The target is a death domain-containing protein from Araneoidea.

Target sequence: MASYFIYIHQLPFQPRRELCRILDADTRWEELGGIHMDYDVKTLTLIGQVLQRDKSPTWELLNKYSEQNGTIKRLFVMLARMDHQRAMSVLKPYVEE

Starting minibinder sequence: NPLAVPGIEVLGVDRIAPREVMVDLEVDGAELSDAEIDRNKALIREKARRLLGARRVKFLIVKLPPNGGDDEDAVIYGTVDSAPQ

Structure prediction before any mutation:
Amino acid sequence: MASYFIYIHQLPFQPRRELCRILDADTRWEELGGIHMDYDVKTLTLIGQVLQRDKSPTWELLNKYSEQNGTIKRLFVMLARMDHQRAMSVLKPYVEE
Amino acid sequence: NPLAVPGIEVLGVDRIAPREVMVDLEVDGAELSDAEIDRNKALIREKARRLLGARRVKFLIVKLPPNGGDDEDAVIYGTVDSAPQ
């Protein structure tokens, strides 16, 4: 059976929310966006400003990456390069063959 | 990391049942053969049994493409230990 979870916008709400909680709490969304998604400091600063409205920077980062056709597999690999085992665990059901 | 071994990068260890652990391994591109990966899995199984009391070890293998390669070319697969020999 082919996978139905290829693009980030297809990720169900619950795992996406959990991923955001993890990366917001440890602030590693900045490393993810800057180093692995290649967003510049200006873009990351704007994303971070959503905290002033009590919103998730990770959620906003994922929206931006999704607009560039970001895939769940690419996101998982970025988290692996970051050694982020907790975040990887959230996505395992959607990438494992 | 109690299950670290010199031959492969251990990304994390989770206890998923009283005597079962999940171990995430990272392999850069073509640095390790399947045989080398299997040897390191065996070492990790022995450490898990000895140090953590785990009878079963489930592995997730993340084979990364070379630096500068396309991350979509990564190979991600799981393995589960069979019953003891």

All structures and effects on binding described here are computed predictions, not laboratory measurements.

## I76→L

Q: Binder I76, on strand 4, rests against target F76 and V95. Is the I76→L variant predicted to bind better than the starting design?

A: No, it is predicted to be far worse, and it cannot be placed reliably on the target. Leucine is just as large and similarly hydrophobic, so the branching of isoleucine probably matters. The starting design remains the parent, the best design so far, on which edits are made.

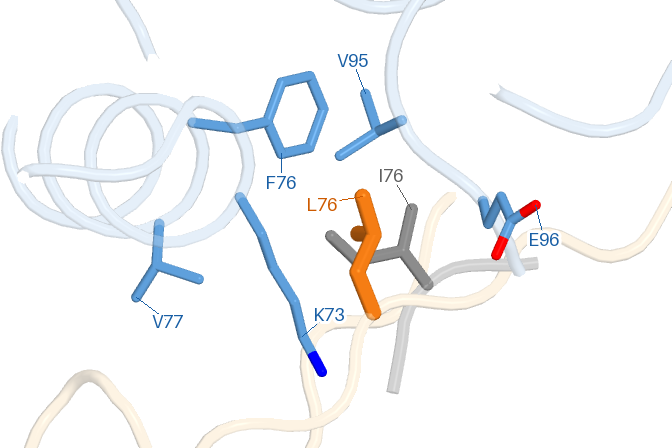
I76→L, with the old side chain gray, the new one orange and target residues, including F76 and V95, blue. Dashes in these pictures mark polar contacts in a single prediction; the text goes by what most predictions agree on, which may be fewer bonds.

## L60→E

Q: Binder L60, on strand 3, lies against target K92 and E96. Does L60→E at least match the parent?

A: No, it is predicted to fall far short, with no dependable binding arrangement. Glutamate could in principle pair with the lysine, but it likely sacrifices hydrophobic packing and repels target E96.

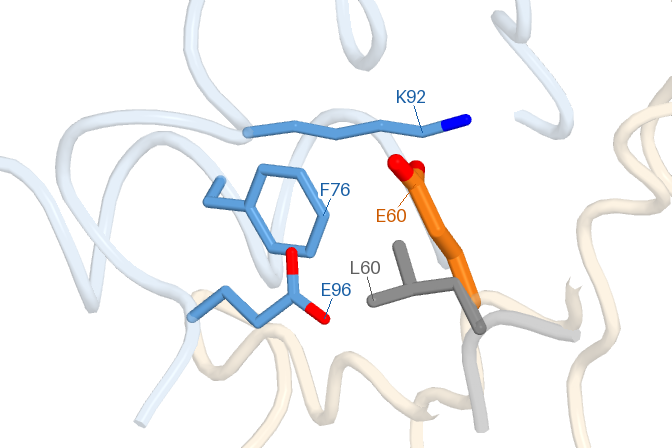
L60→E laid onto the parent's pose, beside target F76, K92 and E96.

## L11→R

Q: Binder L11, on strand 1, touches target M88. Is predicted binding worse or better with L11→R?

A: Worse, and the modelled complex becomes uncertain. A long, charged side chain is probably a poor partner for the nonpolar methionine.

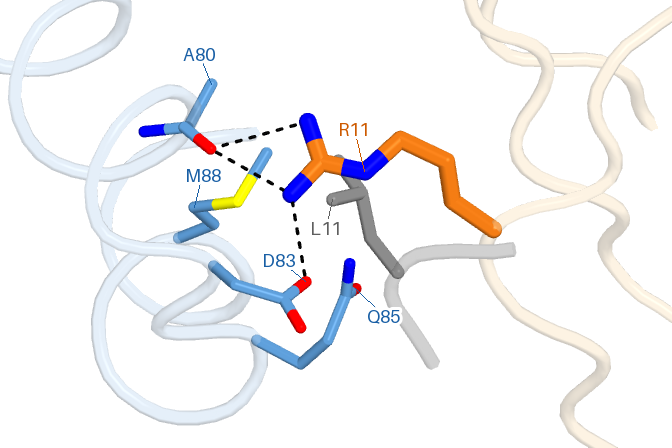
L11→R near target A80, D83, Q85 and M88.

## D73→F/I76→N

Q: Binder loop residue D73 only grazes target K73, while binder I76 covers target F76 and V95. True or false: D73→F/I76→N is predicted to bind less tightly than the parent.

A: True, far less tightly, and no convincing complex emerges. Polar asparagine on a hydrophobic patch is a plausible cause, though the effects of the two edits cannot be separated.

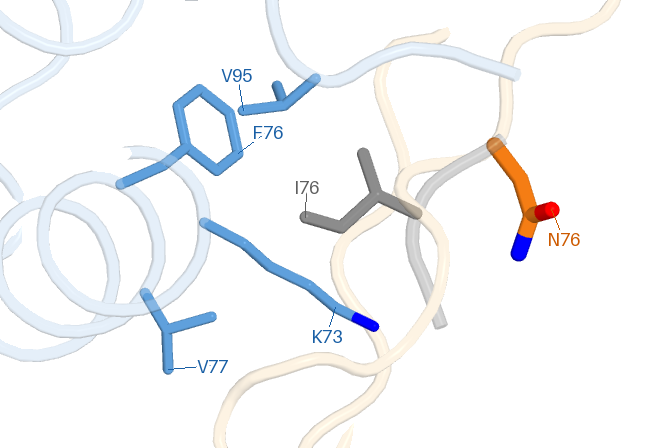
I76→N laid onto the parent's pose, beside target K73, F76, V77 and V95.

## V62→I

Q: Binder V62, on strand 3, contacts target F76. Would V62→I hurt binding?

A: No, the prediction shows no real effect. Binder I62 still meets target F76, and binder I76 gains contact with target K73. On strand 1, binder E9 escapes the like charge of target D83, but binder L11 and D14 lose their holds on target M88 and Q85. These changes may cancel out, and the parent stays.

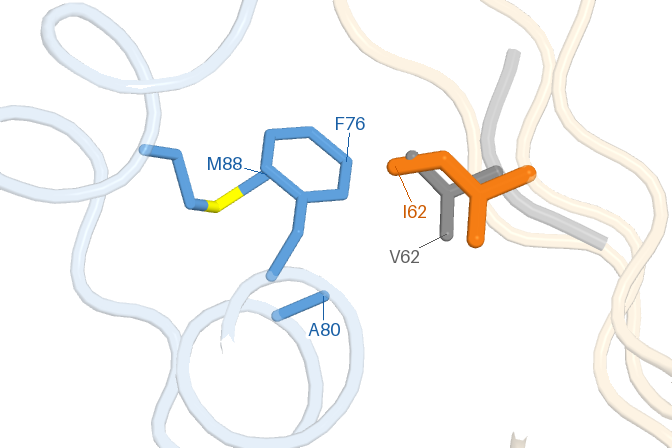
V62→I near target F76, A80 and M88.

## L11→I/M22→E

Q: Binder L11 touches target M88, and binder M22, on strand 2, leans on target K92. Is L11→I/M22→E predicted to be the better binder?

A: Yes, it is predicted better and becomes the parent. Binder I11 keeps the methionine contact, E22 forms a salt bridge with target K92, and binder I76 picks up target K73. Giving the lysine an opposite charge plausibly helps, but neither edit is tested alone.

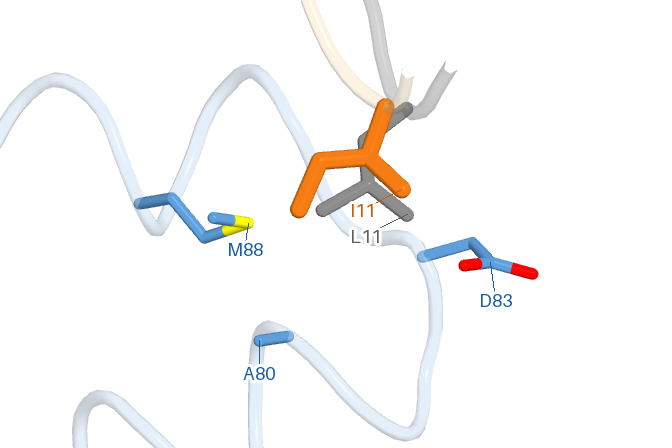
L11→I near target A80, D83 and M88.

## D14→Y

Q: Binder D14, on strand 1, hydrogen-bonds to target Q85 and S89 and forms a salt bridge with K92. Does D14→Y clear the bar set by the new parent?

A: No, its predicted binding falls short. The tyrosine lies against target K92 without those polar links. Binder I11 and P65 gain backbone hydrogen bonds to target Q85 and R81, while binder L64 loses target R81. The gains apparently cannot replace what the small acid provides.

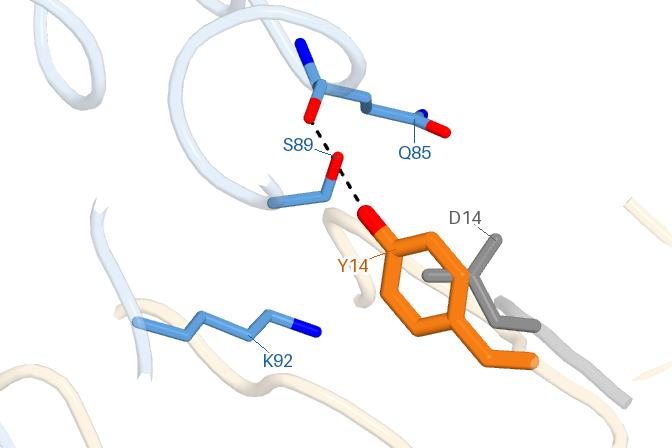
D14→Y beside target Q85, S89 and K92.

## D14→R/I76→T

Q: Binder D14 engages target Q85, S89 and K92. Binder I76 touches target K73, F76 and V95 and shares a backbone hydrogen bond with E97. Is predicted binding worse or better with D14→R/I76→T?

A: Far worse, with no trustworthy placement. Arginine may repel target K92, and threonine, although branched like isoleucine, offers less hydrophobic surface. Either edit or both could be responsible.

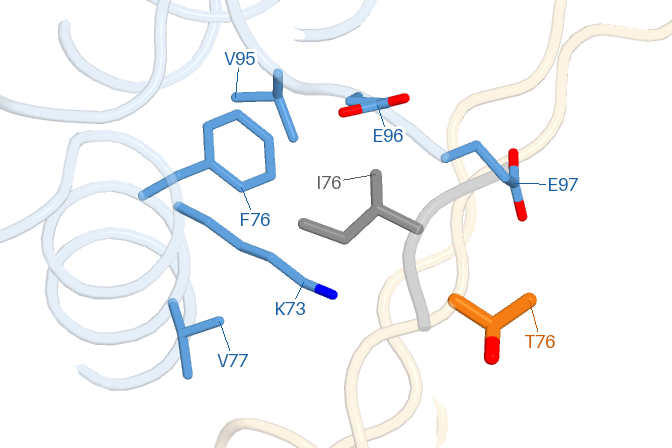
I76→T near target residues including K73, F76, V95 and E97.

## E72→Y

Q: Binder loop residue E72 hydrogen-bonds to target T71, makes a backbone hydrogen bond to K73, lies along K73 and R74, and forms a salt bridge with R74. True or false: E72→Y weakens predicted binding.

A: True. The tyrosine hydrogen-bonds to target H36 and nestles against H36, R74, V77 and M78. Binder E9 and E26 no longer sit near target D83, and binder L64 loses target R81. The new packing seems not to repay the loss of glutamate's polar network.

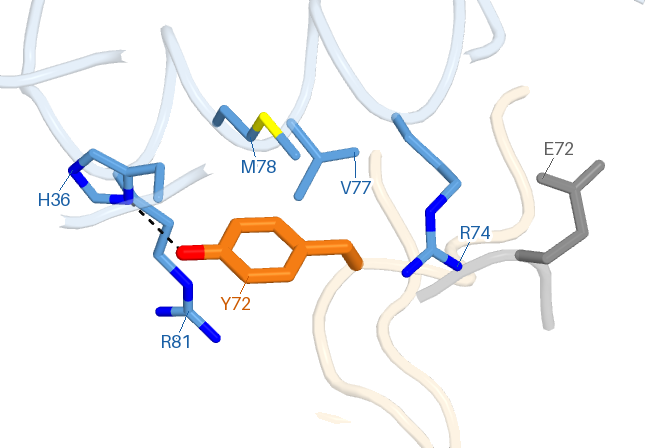
E72→Y with the parent laid onto the new pose, near target H36, R74, V77 and M78.

## E72→A

Q: The parent still has E72, tied to target T71, K73 and R74. Would E72→A hurt binding?

A: Yes, it is predicted to hurt. Alanine retains only the backbone hydrogen bond to target K73, and binder I76 loses contact with that lysine. Since alanine adds no bulk, this suggests that the glutamate side chain itself contributes.

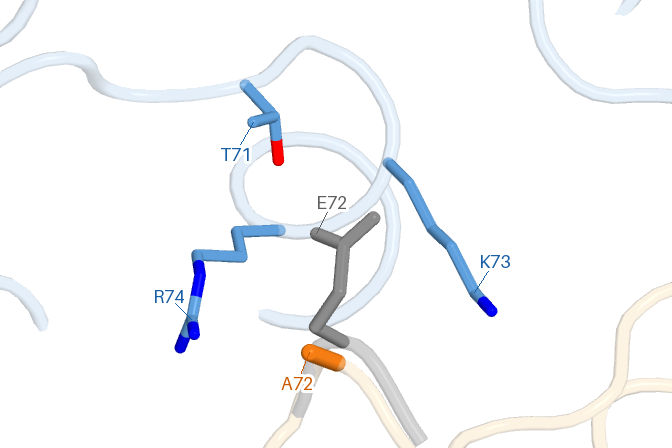
E72→A beside target T71, K73 and R74.

## E72→F

Q: E72→F replaces the same binder glutamate, the partner of target T71 and R74, with a nonpolar ring. Is this variant predicted to bind better?

A: No, it is predicted to be far worse, and its position on the target is unresolved. Phenylalanine cannot make the salt bridge. It also lacks the hydroxyl that may let tyrosine partly compensate through target H36.

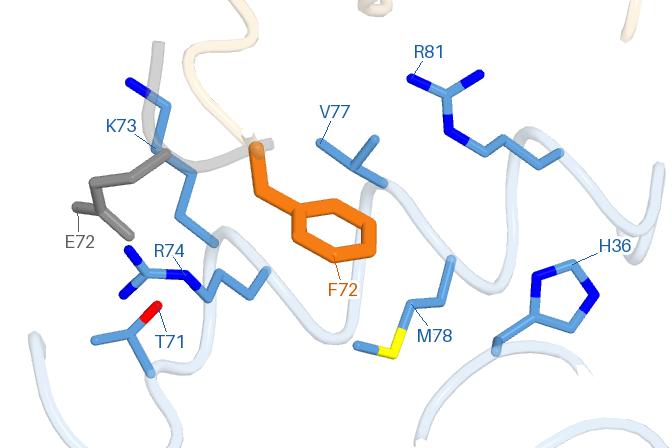
E72→F laid onto the parent's pose, near target residues including H36, T71 and R74.

## G12→V

Q: Binder G12, on strand 1, only brushes target Q85. Is G12→V at least as good as the parent?

A: No, it falls short in the prediction. Valine does press against target Q85, so the contacts do not explain the loss. Glycine's small size or backbone freedom may matter here.

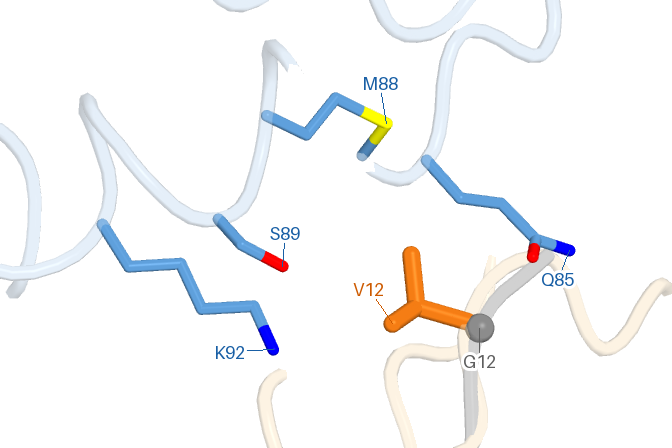
G12→V near target Q85, M88, S89 and K92.

## A74→Q

Q: Binder loop residue A74 makes a backbone hydrogen bond to target K73. Is predicted binding worse or better with A74→Q?

A: Far worse, and no reliable complex is modelled. A backbone bond requires the chains to approach closely, which may leave too little room for glutamine.

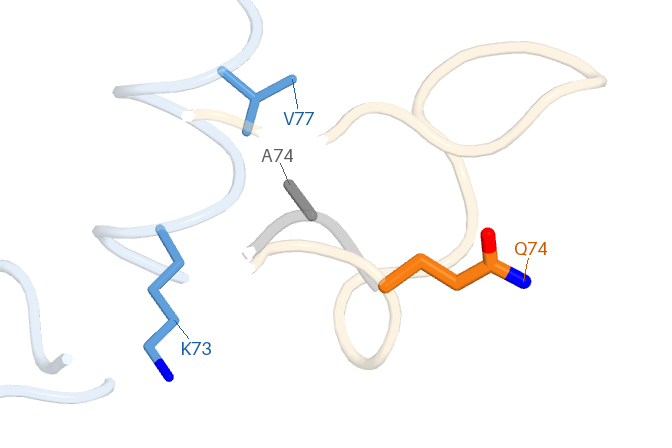
A74→Q beside target K73 and V77.

## A74→W

Q: A74→W puts a large aromatic group at the same binder position, whose backbone bonds to target K73. True or false: this variant is expected to bind less tightly than the parent.

A: True, by a wide margin, and its placement is again uncertain. Polar and aromatic replacements both fare badly, which points to size as the likely problem.

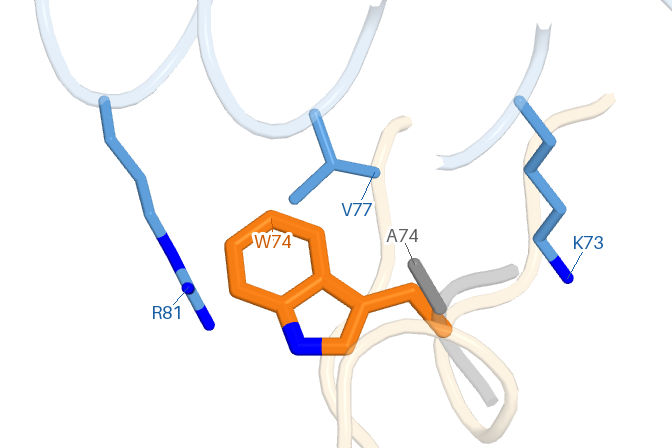
A74→W beside target K73, V77 and R81.

## G78→T

Q: Binder G78, on strand 4, has only marginal contact with target E96. Would G78→T hurt binding?

A: No, it is actually predicted to help, and it is carried forward. Threonine settles against target E96, while binder I11 gains contact with target D83 and binder V62 with target A80. Threonine favors strand conformations, so it may steady the sheet as well as add surface.

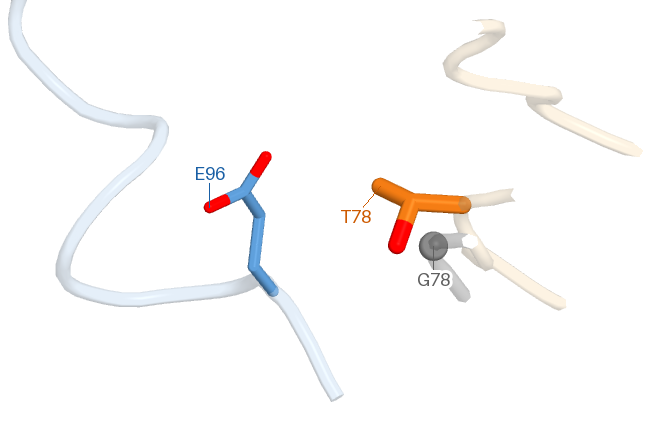
G78→T beside target E96.

## I11→E/I76→M

Q: Binder I11 now contacts target A80, D83 and M88, and binder I76 contacts target K73, F76 and V95. Is I11→E/I76→M predicted to improve on the parent?

A: No, it is predicted to be far worse, with no credible bound arrangement. Glutamate may repel target D83, and flexible methionine may fit less snugly than isoleucine. The share of each edit is unknown.

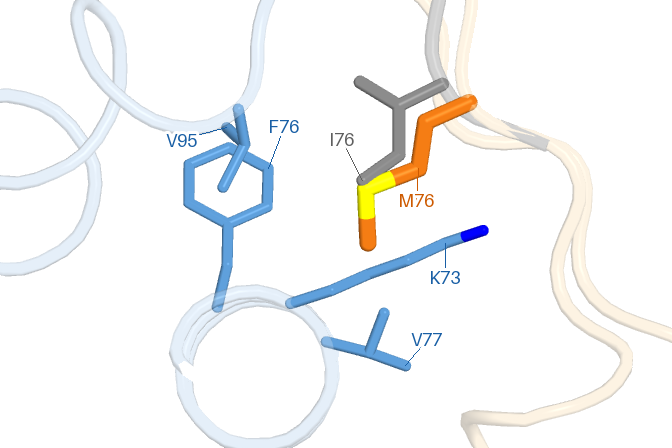
I76→M laid onto the parent's pose, beside target K73, F76, V77 and V95.

## E9→R

Q: Binder E9, on strand 1, sits near target D83, which is also negative. Does E9→R meet the parent's standard?

A: Yes, it is predicted to surpass it and becomes the parent. Arginine forms a salt bridge with target D83 and hydrogen-bonds to the backbone of target A80. Binder G12 and D24 gain hydrogen bonds to target Q85, and binder E26 is no longer close to target D83. Turning repulsion into attraction is the likely benefit.

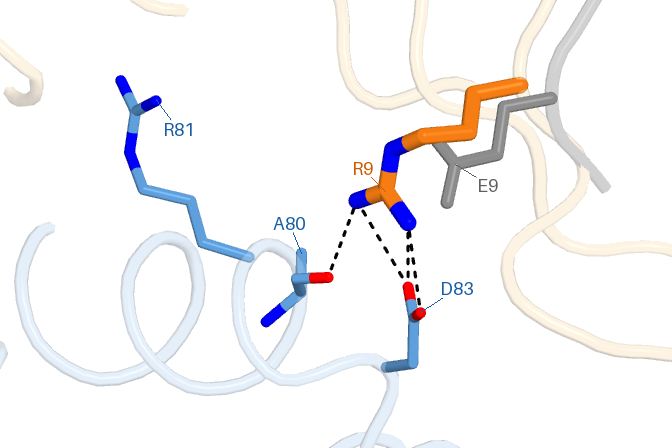
E9→R near target A80, R81 and D83.

## E26→L

Q: Binder E26, on strand 2, scarcely reaches target A80 and R81. Is predicted binding worse or better with E26→L?

A: Better, and the edit is kept. Leucine rests on target A80, whose methyl group probably suits a nonpolar neighbor. Binder R9 shifts its hydrogen bond to the backbone of target R81, and binder I11 and V62 gain contacts with target Q85 and V77, respectively. In exchange, binder I76 loses its backbone bond to target E97, and binder T78 its packing against target E96.

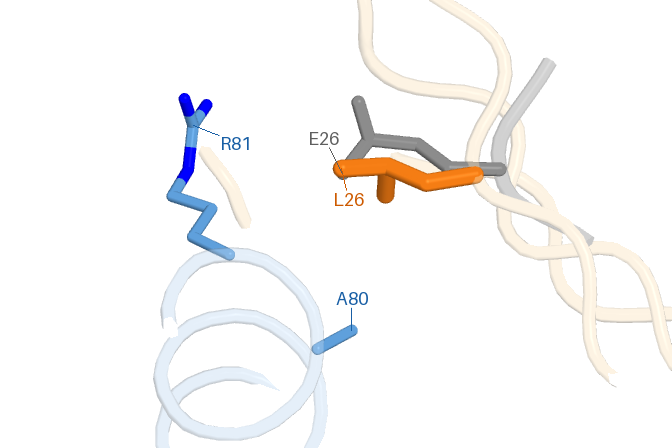
E26→L beside target A80 and R81.

## P84→R

Q: Binder P84, in a loop near the chain's end, has no lasting contact with the target. True or false: P84→R is predicted to bind less tightly than the parent.

A: False; predicted binding is roughly equal. Arginine finds no steady partner either, probably because it lies outside the interface. The parent is retained.

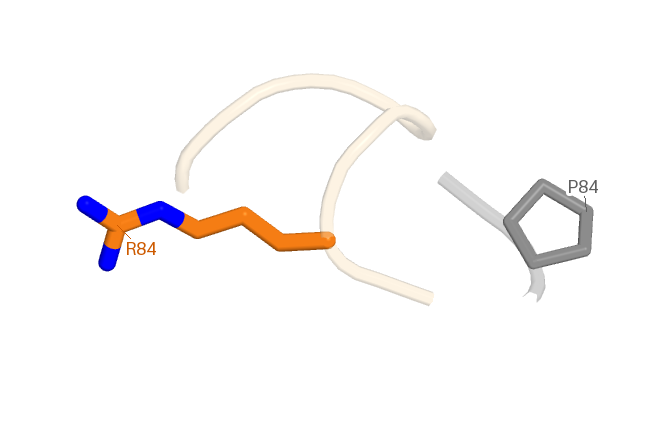
P84→R with the parent laid onto the new pose and no target residue close enough to draw.

## The overall best design

The best design carries E9→R/L11→I/M22→E/E26→L/G78→T. It is predicted to bind far better than the start, with a confidently modelled interface.

Final sequence: NPLAVPGIRVIGVDRIAPREVEVDLLVDGAELSDAEIDRNKALIREKARRLLGARRVKFLIVKLPPNGGDDEDAVIYTTVDSAPQ

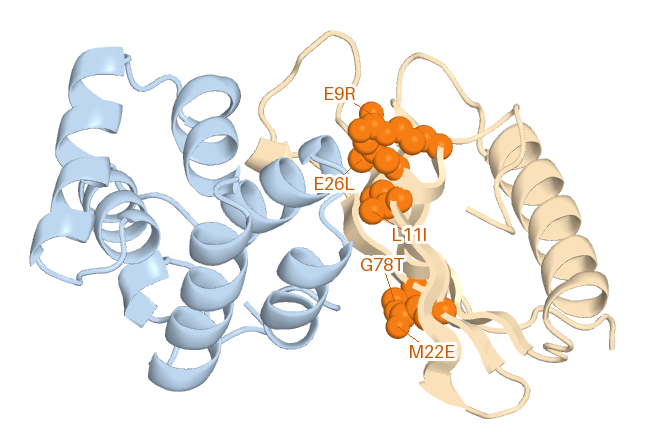
The whole final complex, with the target pale blue, the binder pale orange and side chains that differ from the start as orange spheres.

## What this target wants

The predictions favor a hydrophobic center with closely fitting side chains. Binder I76 covers target F76 and V95, binder L60 meets target F76 and K92, and binder I11, L26 and V62 gather around target A80, with I11 also reaching target M88. Isoleucine looks especially important at binder position 76, where even leucine fares far worse. Threonine is favored over glycine at position 78, although its direct packing does not persist in the final design.

Around that center, the predictions favor complementary charges. Binder R9 pairs with target D83, and binder E22 and D24 with target K92. In the binder's acidic loop, D70 and E72 pair with target R74, and D71 with target R81. Binder G12 and A74, which make backbone hydrogen bonds to target Q85 and K73, appear best left small.

The predictions argue against putting charge at binder positions 11 or 60, adding bulk at 12 or 74, or giving up the acids at 14 and 72. At those last two positions, tyrosine makes new contacts yet lowers predicted binding, so extra packing appears a poor trade for a well-placed salt bridge and its neighboring hydrogen bonds.